# A nanobody against streptococcal BUG3

The target is BUG3, a lipoprotein from Streptococcus, and the sequence here may be one domain of it. Its site combines strands with glycine-rich loops and offers charged side chains, hydrophobic spots and exposed backbone.

Target: MVTPSTTKEDKEATKQKQITYLKEHEQEIVDFVKSKNSKIASIQVNWSDIRWGEAGNGTPQGGGEIIELYGGFNHIENSGWNVTIEIVNEMPDLKTMMLSNGFGVGGEVFE

Starting nanobody: EVQLVESGGGLVQAGGSLRLSCAASGFTSPPDRWTWYRQAPGKEREWVAAINRGGITTYADSVKGRFTISRDNSKNTVYLQMNSLKPEDTAVYYCNVDLDIGDNYSIHYWGQGTQVTVSS

Predicted structure:
């Protein structure tokens, strides 16, 4: 018999643990994103724009939960980047972090 | 039932071209973003190119100027035109669709992949 924790409070507590973990490792996230484009001098993580998700139809690695982080760069208004991080055992696995879009400003590609 | 069907892969000589297609069906609302990823043997999956609902495209540095992502709204199909192919482009190419279902939650859908092999 399996009794998963499905209450609203339990789900929110898990999300808060995940956010706290990511904030504690912010420098690793910043370093990763900066490494993807030599013109990026600084990274601003938008901690108010965190998205959760899952694979809805098989993946090369199977279905799984993910977190997506967003932010800006070089203190440029309307700049953007985002990464995807897999959740393993309810926690983000930073080794899985992957750039999931290009760098842009106001919807235009930044090179 | 959501389905993504990739096609167009194959064996090609270095310097050649291929056009990949990703046909999507079963969506009840328009996808927010279409993305191509690739994965070479023994390597991590790598983002290649993306196009959003508004038609804005982005590319990985390694493919800029050689690959072009586009879509046909009437066929719900996304394409990846790959020119000037190099052996390091050899990989299984995967189509991905991102669907926002609210409350800061997304569902990602994947195709099964199409093999691209570039010989020198």
């Amino acid at each position: 018999m399996v009794t998963p924790s499905t209450t609203k409070e339990d789900k929110e507590a898990t999300k808060q643990k995940q956010i706290t973990y990511l904030k504690e490792h912010e420098q690793e996230i910043v370093d990763f994103v900066k490494s993807k484009n030599s013109k990026i001098a600084s990274i601003q993580v938008n901690w108010s724009d965190i998205r959760w998700g899952e694979a809805g139809n098989g993946t090369p690695q199977g279905g799984g939960e993910i977190i997506e982080l967003y932010g800006g760069f070089n203190h440029i208004e309307n700049s953007g980047w985002n990464v995807t991080i897999e959740i393993v055992n309810e926690m983000p696995d930073l080794k899985t972090m992957m750039l999931s879009n290009g760098f842009g400003v106001g919807g235009e590609v930044f090179e | 039932e959501v389905q993504l069907v990739e096609s167009g892969g194959g064996l090609v000589q270095a310097g050649g071209s291929l056009r990949l297609s990703c046909a999507a069906s079963g969506f009840t609302s328009p996808p927010d973003r279409w993305t191509w990823y690739r994965q070479a043997p023994g390597k991590e999956r790598e983002w290649v190119a993306a196009i959003n609902r508004g038609g804005i495209t982005t590319y990985a540095d390694s493919v800029k100027g050689r690959f072009t992502i586009s879509r046909d709204n009437s066929k719900n199909t996304v394409y990846l035109q790959m020119n000037s192919l190099k052996p390091e482009d050899t990989a299984v190419y995967y189509c991905n669709v991102d669907l926002d279902i609210g409350d800061n939650y997304s569902i990602h859908y994947w195709g099964q992949g199409t093999q691209v092999t570039v010989s020198s």

Residues are numbered sequentially along each chain, without an antibody numbering scheme, and every change is to the binder. All structures and outcomes come from a prediction model, and nothing has been measured at the bench.

## CDR3 and CDR2 at the target surface

In CDR3, the binder's Ile107 rests against the target's Glu54. If I107L were the only difference from the starting design, would predicted binding stay the same?

Yes, about the same, so the change is not kept. Leucine also rests on Glu54, and the binder's Arg45 picks up a contact with the target's Met98. Either branched hydrophobic shape seems to serve here.

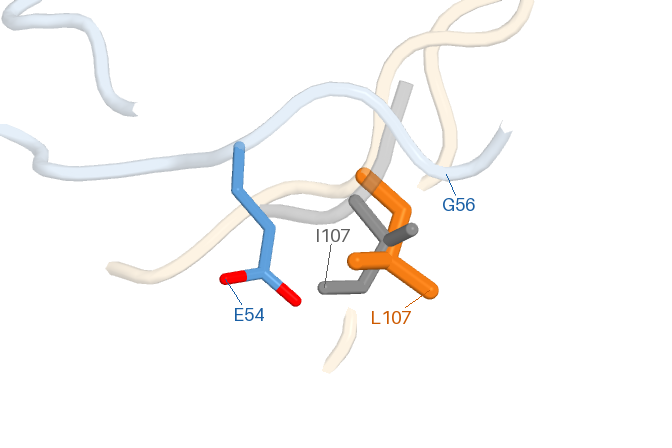
I107L beside the target's Glu54 and Gly56, with the old side chain gray, the new one orange and target residues blue. These views use one predicted model apiece and draw its polar contacts as dashes; the description keeps to bonds found in a majority of the models.

The next design pairs T57I with D100A. The binder's Thr57 only grazes the target's Val109, while its Asp100 forms a salt bridge with the target's Arg51. Is this variant predicted to bind better or worse?

Worse, and the model cannot place it with confidence. Losing the salt bridge is a plausible cause, but the bulkier residue at 57 could also contribute.

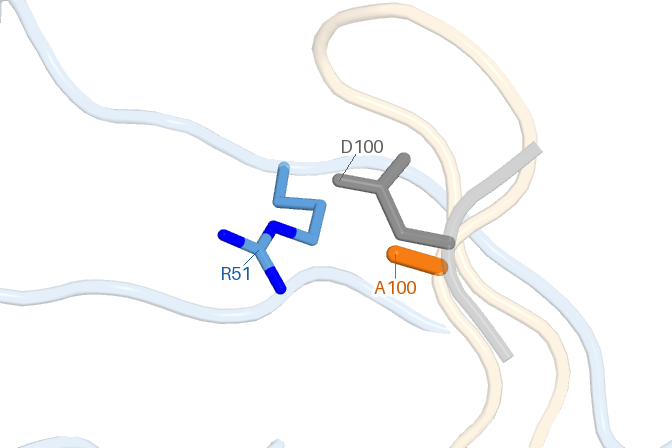
D100A with the target's Arg51.

The binder's Gly102, in CDR3, has no steady contact with the target. True or false: with G102S, the nanobody is predicted to bind less well.

True, and no reliable pose emerges. Contacts do not explain this. Glycine permits backbone angles that serine disfavors, so the loop may need it to turn.

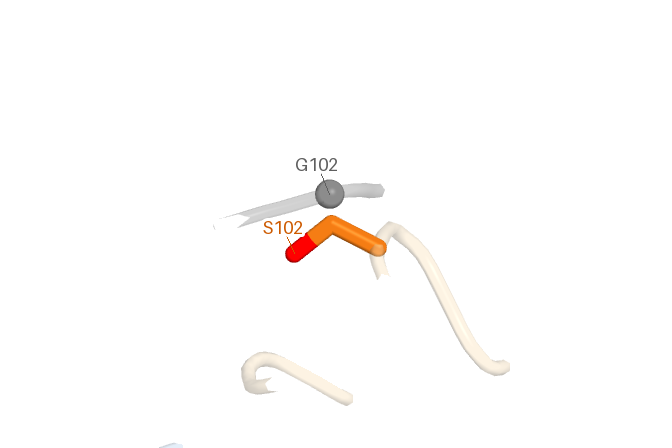
G102S, with no target residue near enough to draw.

Now T58N comes with H108W. The binder's Thr58, in CDR2, hydrogen-bonds to the target's Asn101 and Gly102 backbone and lies against that glycine. The binder's His108 pairs its backbone with the target's Glu54 and Gly56, touches Ile66 and hydrogen-bonds to Glu68. Do these changes raise, lower or preserve predicted binding?

They raise it, and both are carried forward. Asn58 still touches Gly102 but lacks threonine's hydrogen bonds. Trp108 keeps the backbone pairing and spreads over Gly53, Ile66 and Glu68. A broad ring probably suits the space that glycine leaves on the strand, though this design cannot divide the credit between the changes.

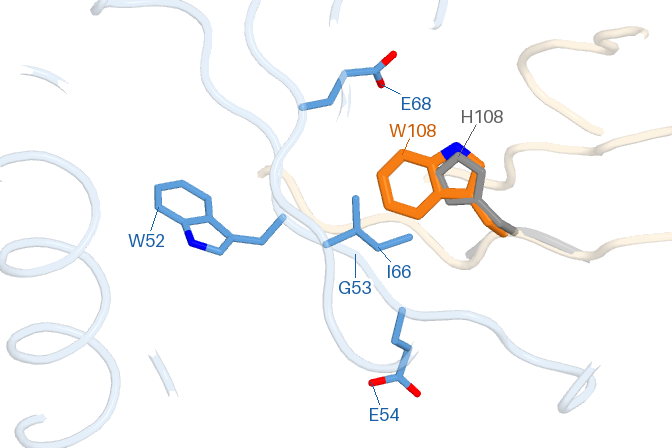
H108W among the target's Trp52, Gly53, Glu54, Ile66 and Glu68.

## Charges and rings around CDR3

The binder's Asp98 sits near the target's similarly charged Glu68, and its Tyr109 lies against the target's Gly56 and Asn57. Do D98F and Y109Q together do anything to predicted binding?

Yes, they weaken it greatly relative to the best design so far, leaving no convincing pose. Any relief from removing the acid may be outweighed by losing the tyrosine ring or by fitting in phenylalanine.

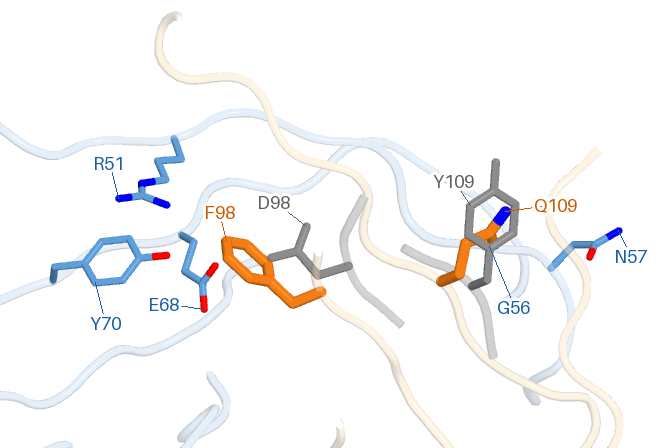
Y109Q and D98F with the target's Arg51, Gly56, Asn57, Glu68 and Tyr70.

The binder's Asp103 makes no lasting target contact. If D103R were the only difference from the best design so far, would computed binding remain the same?

No, it would fall sharply, and the pose becomes uncertain. No lost contact accounts for this. Reversing the charge might disturb CDR3 or repel the target's Arg51.

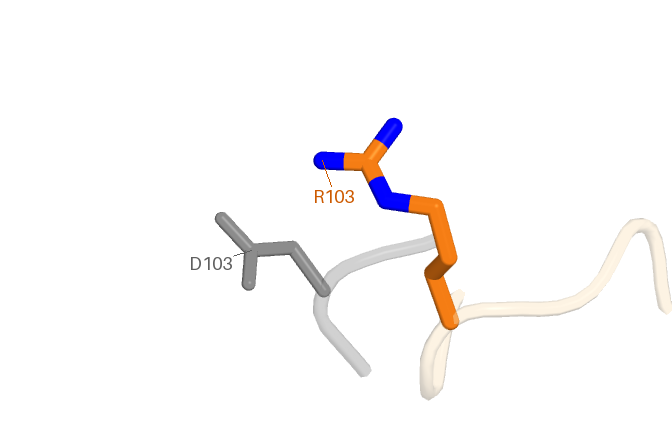
D103R, with no target residue within drawing range.

Y109E replaces the binder's ring that lies on the target's Gly56 and Asn57, this time with no other change. Suppose we are deciding whether to order it: is it expected to bind better or worse?

Much worse, with no dependable placement. Both glutamine and glutamate at 109 appear in designs that suffer badly, suggesting that this loop favors a flat aromatic face over a flexible polar chain.

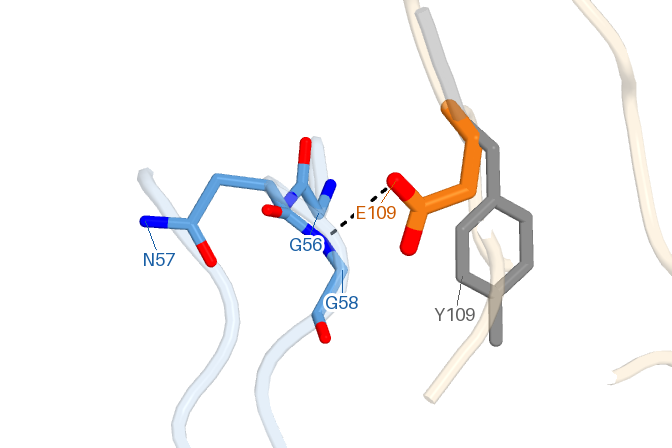
Y109E beside the target's Gly56, Asn57 and Gly58.

## The Asn101 loop and the Trp52 strand

The binder's Arg33, in CDR1, forms a salt bridge with the target's Glu68, and its Asn58 touches the target's Gly102. True or false: with R33Q and N58T, predicted binding falls below that of the best design so far.

True. Gln33 hydrogen-bonds to the target's Ser100 backbone and Asn101, and Thr58 regains its earlier hydrogen bonds, yet the design loses ground. One possible reason is that Glu68 loses its positive partner while the binder's Asp98 remains nearby. The return to threonine may also matter.

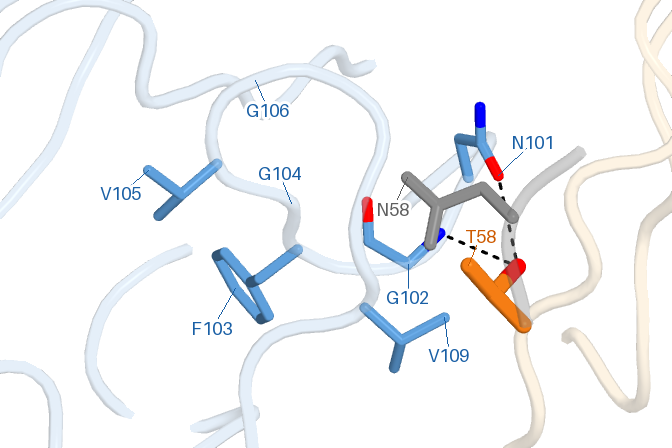
N58T beside the target loop from Asn101 to Gly106, and Val109.

The binder's Trp108 covers the target's Gly53, Ile66 and Glu68, with its backbone bonded to Glu54 and Gly56. Does W108V raise, lower or preserve modelled binding?

It lowers it greatly, and the model finds no trustworthy pose. Valine is hydrophobic too, but is probably too short to span this patch.

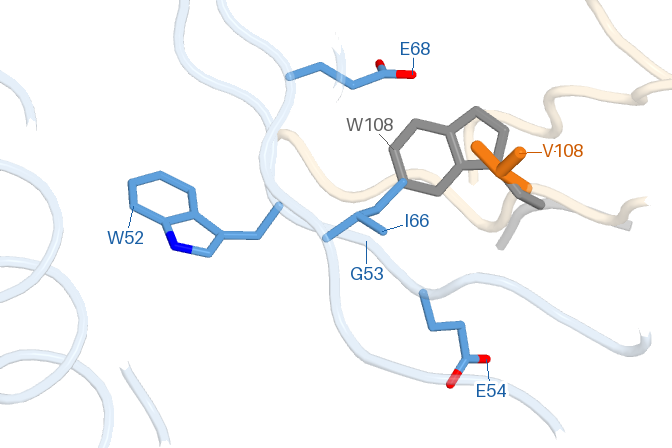
W108V with the target's Trp52, Gly53, Glu54, Ile66 and Glu68.

The binder's Tyr105 lies along the target's Trp52, Gly53 and Glu54 and hydrogen-bonds to Glu54. Does Y105F do anything to predicted binding?

Yes, it weakens it greatly. Phenylalanine covers the same residues and makes a backbone hydrogen bond to the target's Arg51, but the bond to Glu54 is gone. The tyrosine hydroxyl therefore appears important.

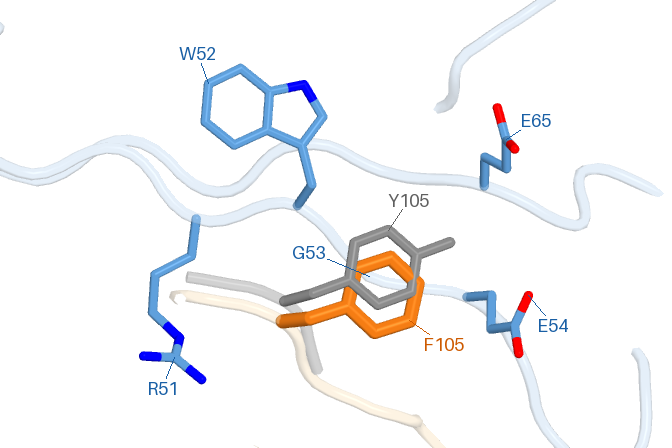
Y105F with the target's Arg51, Trp52, Gly53, Glu54 and Glu65.

## Around the target's Glu68

The binder's Asp98 still places a negative charge near the target's Glu68. If D98K were the only difference from the best design so far, would predicted binding remain the same?

No, it would increase greatly, and the change is kept. Lys98 forms a salt bridge with Glu68, although it also approaches the target's positive Arg51. The binder's Arg33 gains contacts with the target's Ser100 and Asn101, and its Tyr37 bonds to the backbone of the target's Leu99. Turning repulsion into attraction is the likely main reason.

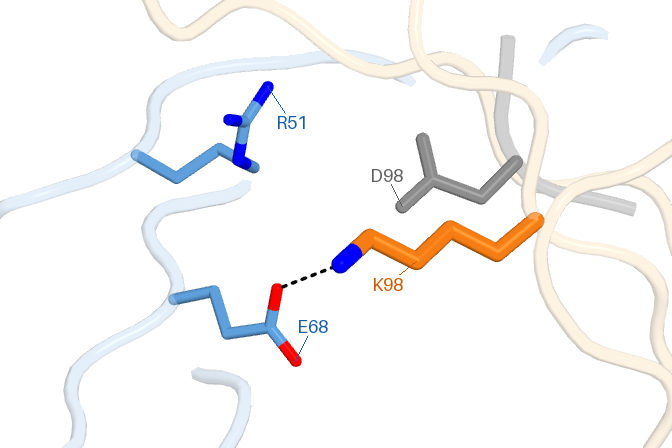
D98K with the target's Arg51 and Glu68.

The binder's Arg33 now bridges to the target's Glu68, hydrogen-bonds to Ser100 and touches Asn101. Is R33Q alone expected to bind better or worse than the best design so far?

Better, and it is carried forward. Gln33 bonds to the Ser100 backbone and to Asn101, against which it also rests. With Lys98 serving Glu68, a second positive charge may be unnecessary. The earlier design with R33Q lacked that lysine and also had Thr58, so either difference could explain the opposite outcome.

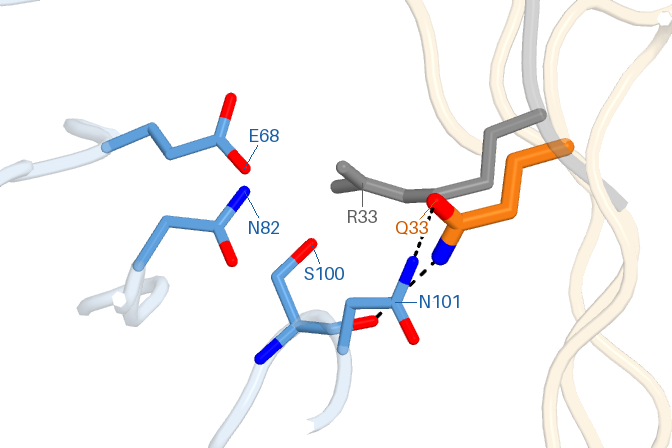
R33Q with the target's Glu68, Asn82, Ser100 and Asn101.

## Along the paired backbones

The binder's Asn104 hydrogen-bonds to the target's Trp52, backbone to backbone. True or false: N104Y is predicted to bind less well than the best design so far.

False; it is predicted to bind about as well and is not kept. Tyrosine retains the bond, and the binder's Asp103 adds a backbone hydrogen bond to the target's Arg51. A main-chain contact probably depends little on the side chain.

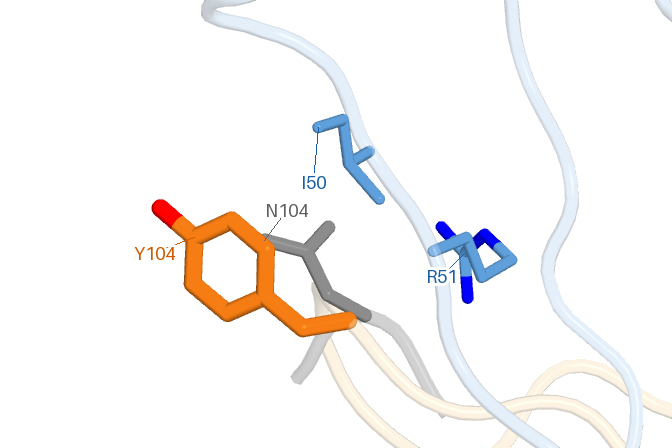
N104Y near the target's Ile50 and Arg51.

Next, T57A accompanies N104Y. The binder's Thr57 just brushes the target's Val109, and its Asn104 pairs with the target's Trp52 backbone. Do the changes raise, lower or preserve computed binding?

They roughly preserve it, and neither is adopted. Ala57 brushes Val109 too, and Tyr104 behaves as before. Since N104Y alone is also neutral, trimming position 57 seems to cost little.

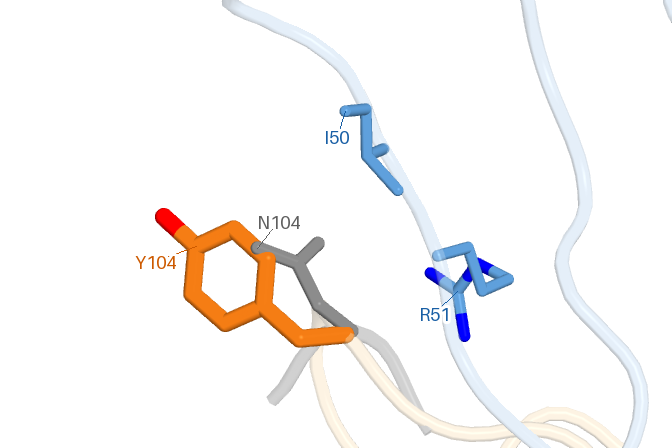
N104Y, from the design that also carries T57A, near the target's Ile50 and Arg51.

The binder's Tyr105 continues to cover the target's Trp52, Gly53 and Glu54 and to hydrogen-bond to Glu54. Does Y105M do anything to predicted binding?

Yes, it weakens it. Methionine touches only Trp52 and, like phenylalanine, lacks the bond to Glu54, which may explain both losses. Contacts do not explain why this drop is smaller, though the two changes are made in different backgrounds.

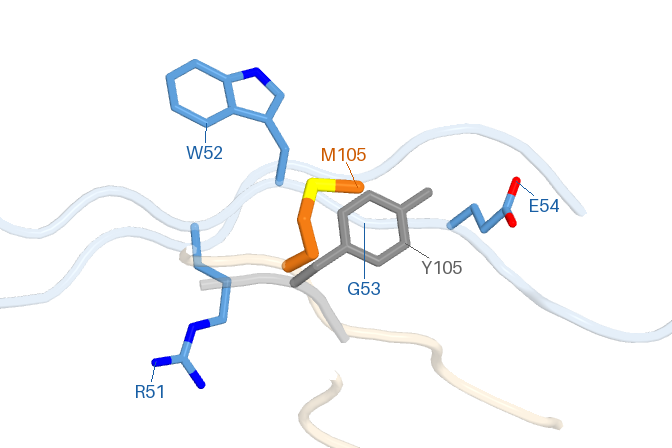
Y105M with the target's Arg51, Trp52, Gly53 and Glu54.

The binder's Trp108 now reaches the target's Thr84 as well as Gly53, Ile66 and Glu68. If W108Q were the only difference from the best design so far, would predicted binding hold steady?

No, it would decrease. Glutamine keeps the backbone pairing with Glu54 and Gly56, touches Ile66 and hydrogen-bonds to Thr84, but no longer covers Gly53 or Glu68. The binder's Asp100 also comes near the like-charged Glu68. As with valine, a smaller side chain seems unable to replace the broad ring.

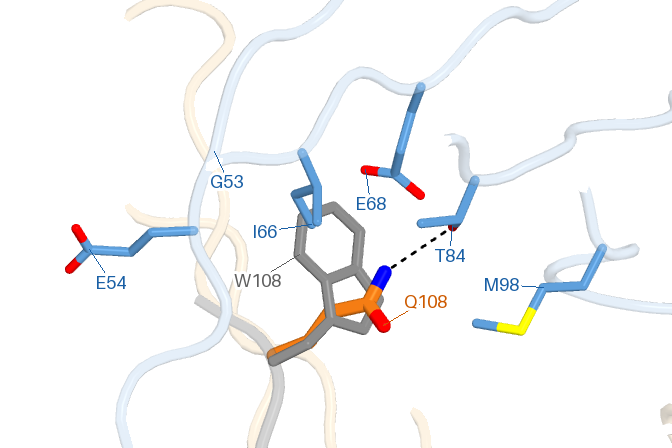
W108Q with the target's Gly53, Glu54, Ile66, Glu68, Thr84 and Met98.

## What the target wants from a binder

The best design overall carries R33Q, T58N, D98K and H108W. It is predicted to bind far better than the starting nanobody, with a confidently modelled interface.

Its sequence: EVQLVESGGGLVQAGGSLRLSCAASGFTSPPDQWTWYRQAPGKEREWVAAINRGGITNYADSVKGRFTISRDNSKNTVYLQMNSLKPEDTAVYYCNVKLDIGDNYSIWYWGQGTQVTVSS

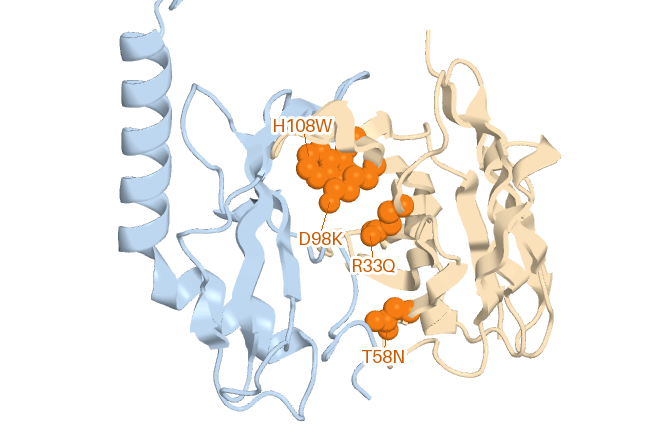
The final complex, with the target pale blue, the binder pale orange and side chains that differ from the start as orange spheres.

The predictions favor a CDR3 whose residues 104, 106 and 108 pair their backbones with the target's Trp52, Glu54 and Gly56. Along it, they favor tyrosine at 105 to bond with Glu54, tryptophan at 108 over Gly53 and Ile66, and tyrosine at 109 against Gly56 and Asn57. Lysine at 98 complements the target's Glu68, and with it present, neutral glutamine at 33 suits the target's Ser100 and Asn101.

The binder's Asn58 meets the target's Gly102, Phe103 and Val109, but is never tested alone. The framework's Tyr37, Arg45, Trp47, Tyr94 and Trp110 cover the target around Pro60 and Met98, and its Lys64 pairs with the target's Glu111; none of these is varied. Binder positions 57, 104 and 107 tolerate some substitution.

The predictions argue against an acid at 98, smaller side chains at 108 or 109, and losing the hydroxyl at 105. They also favor keeping the binder's Gly102 and Asp103, even though neither has a steady target contact in the final design.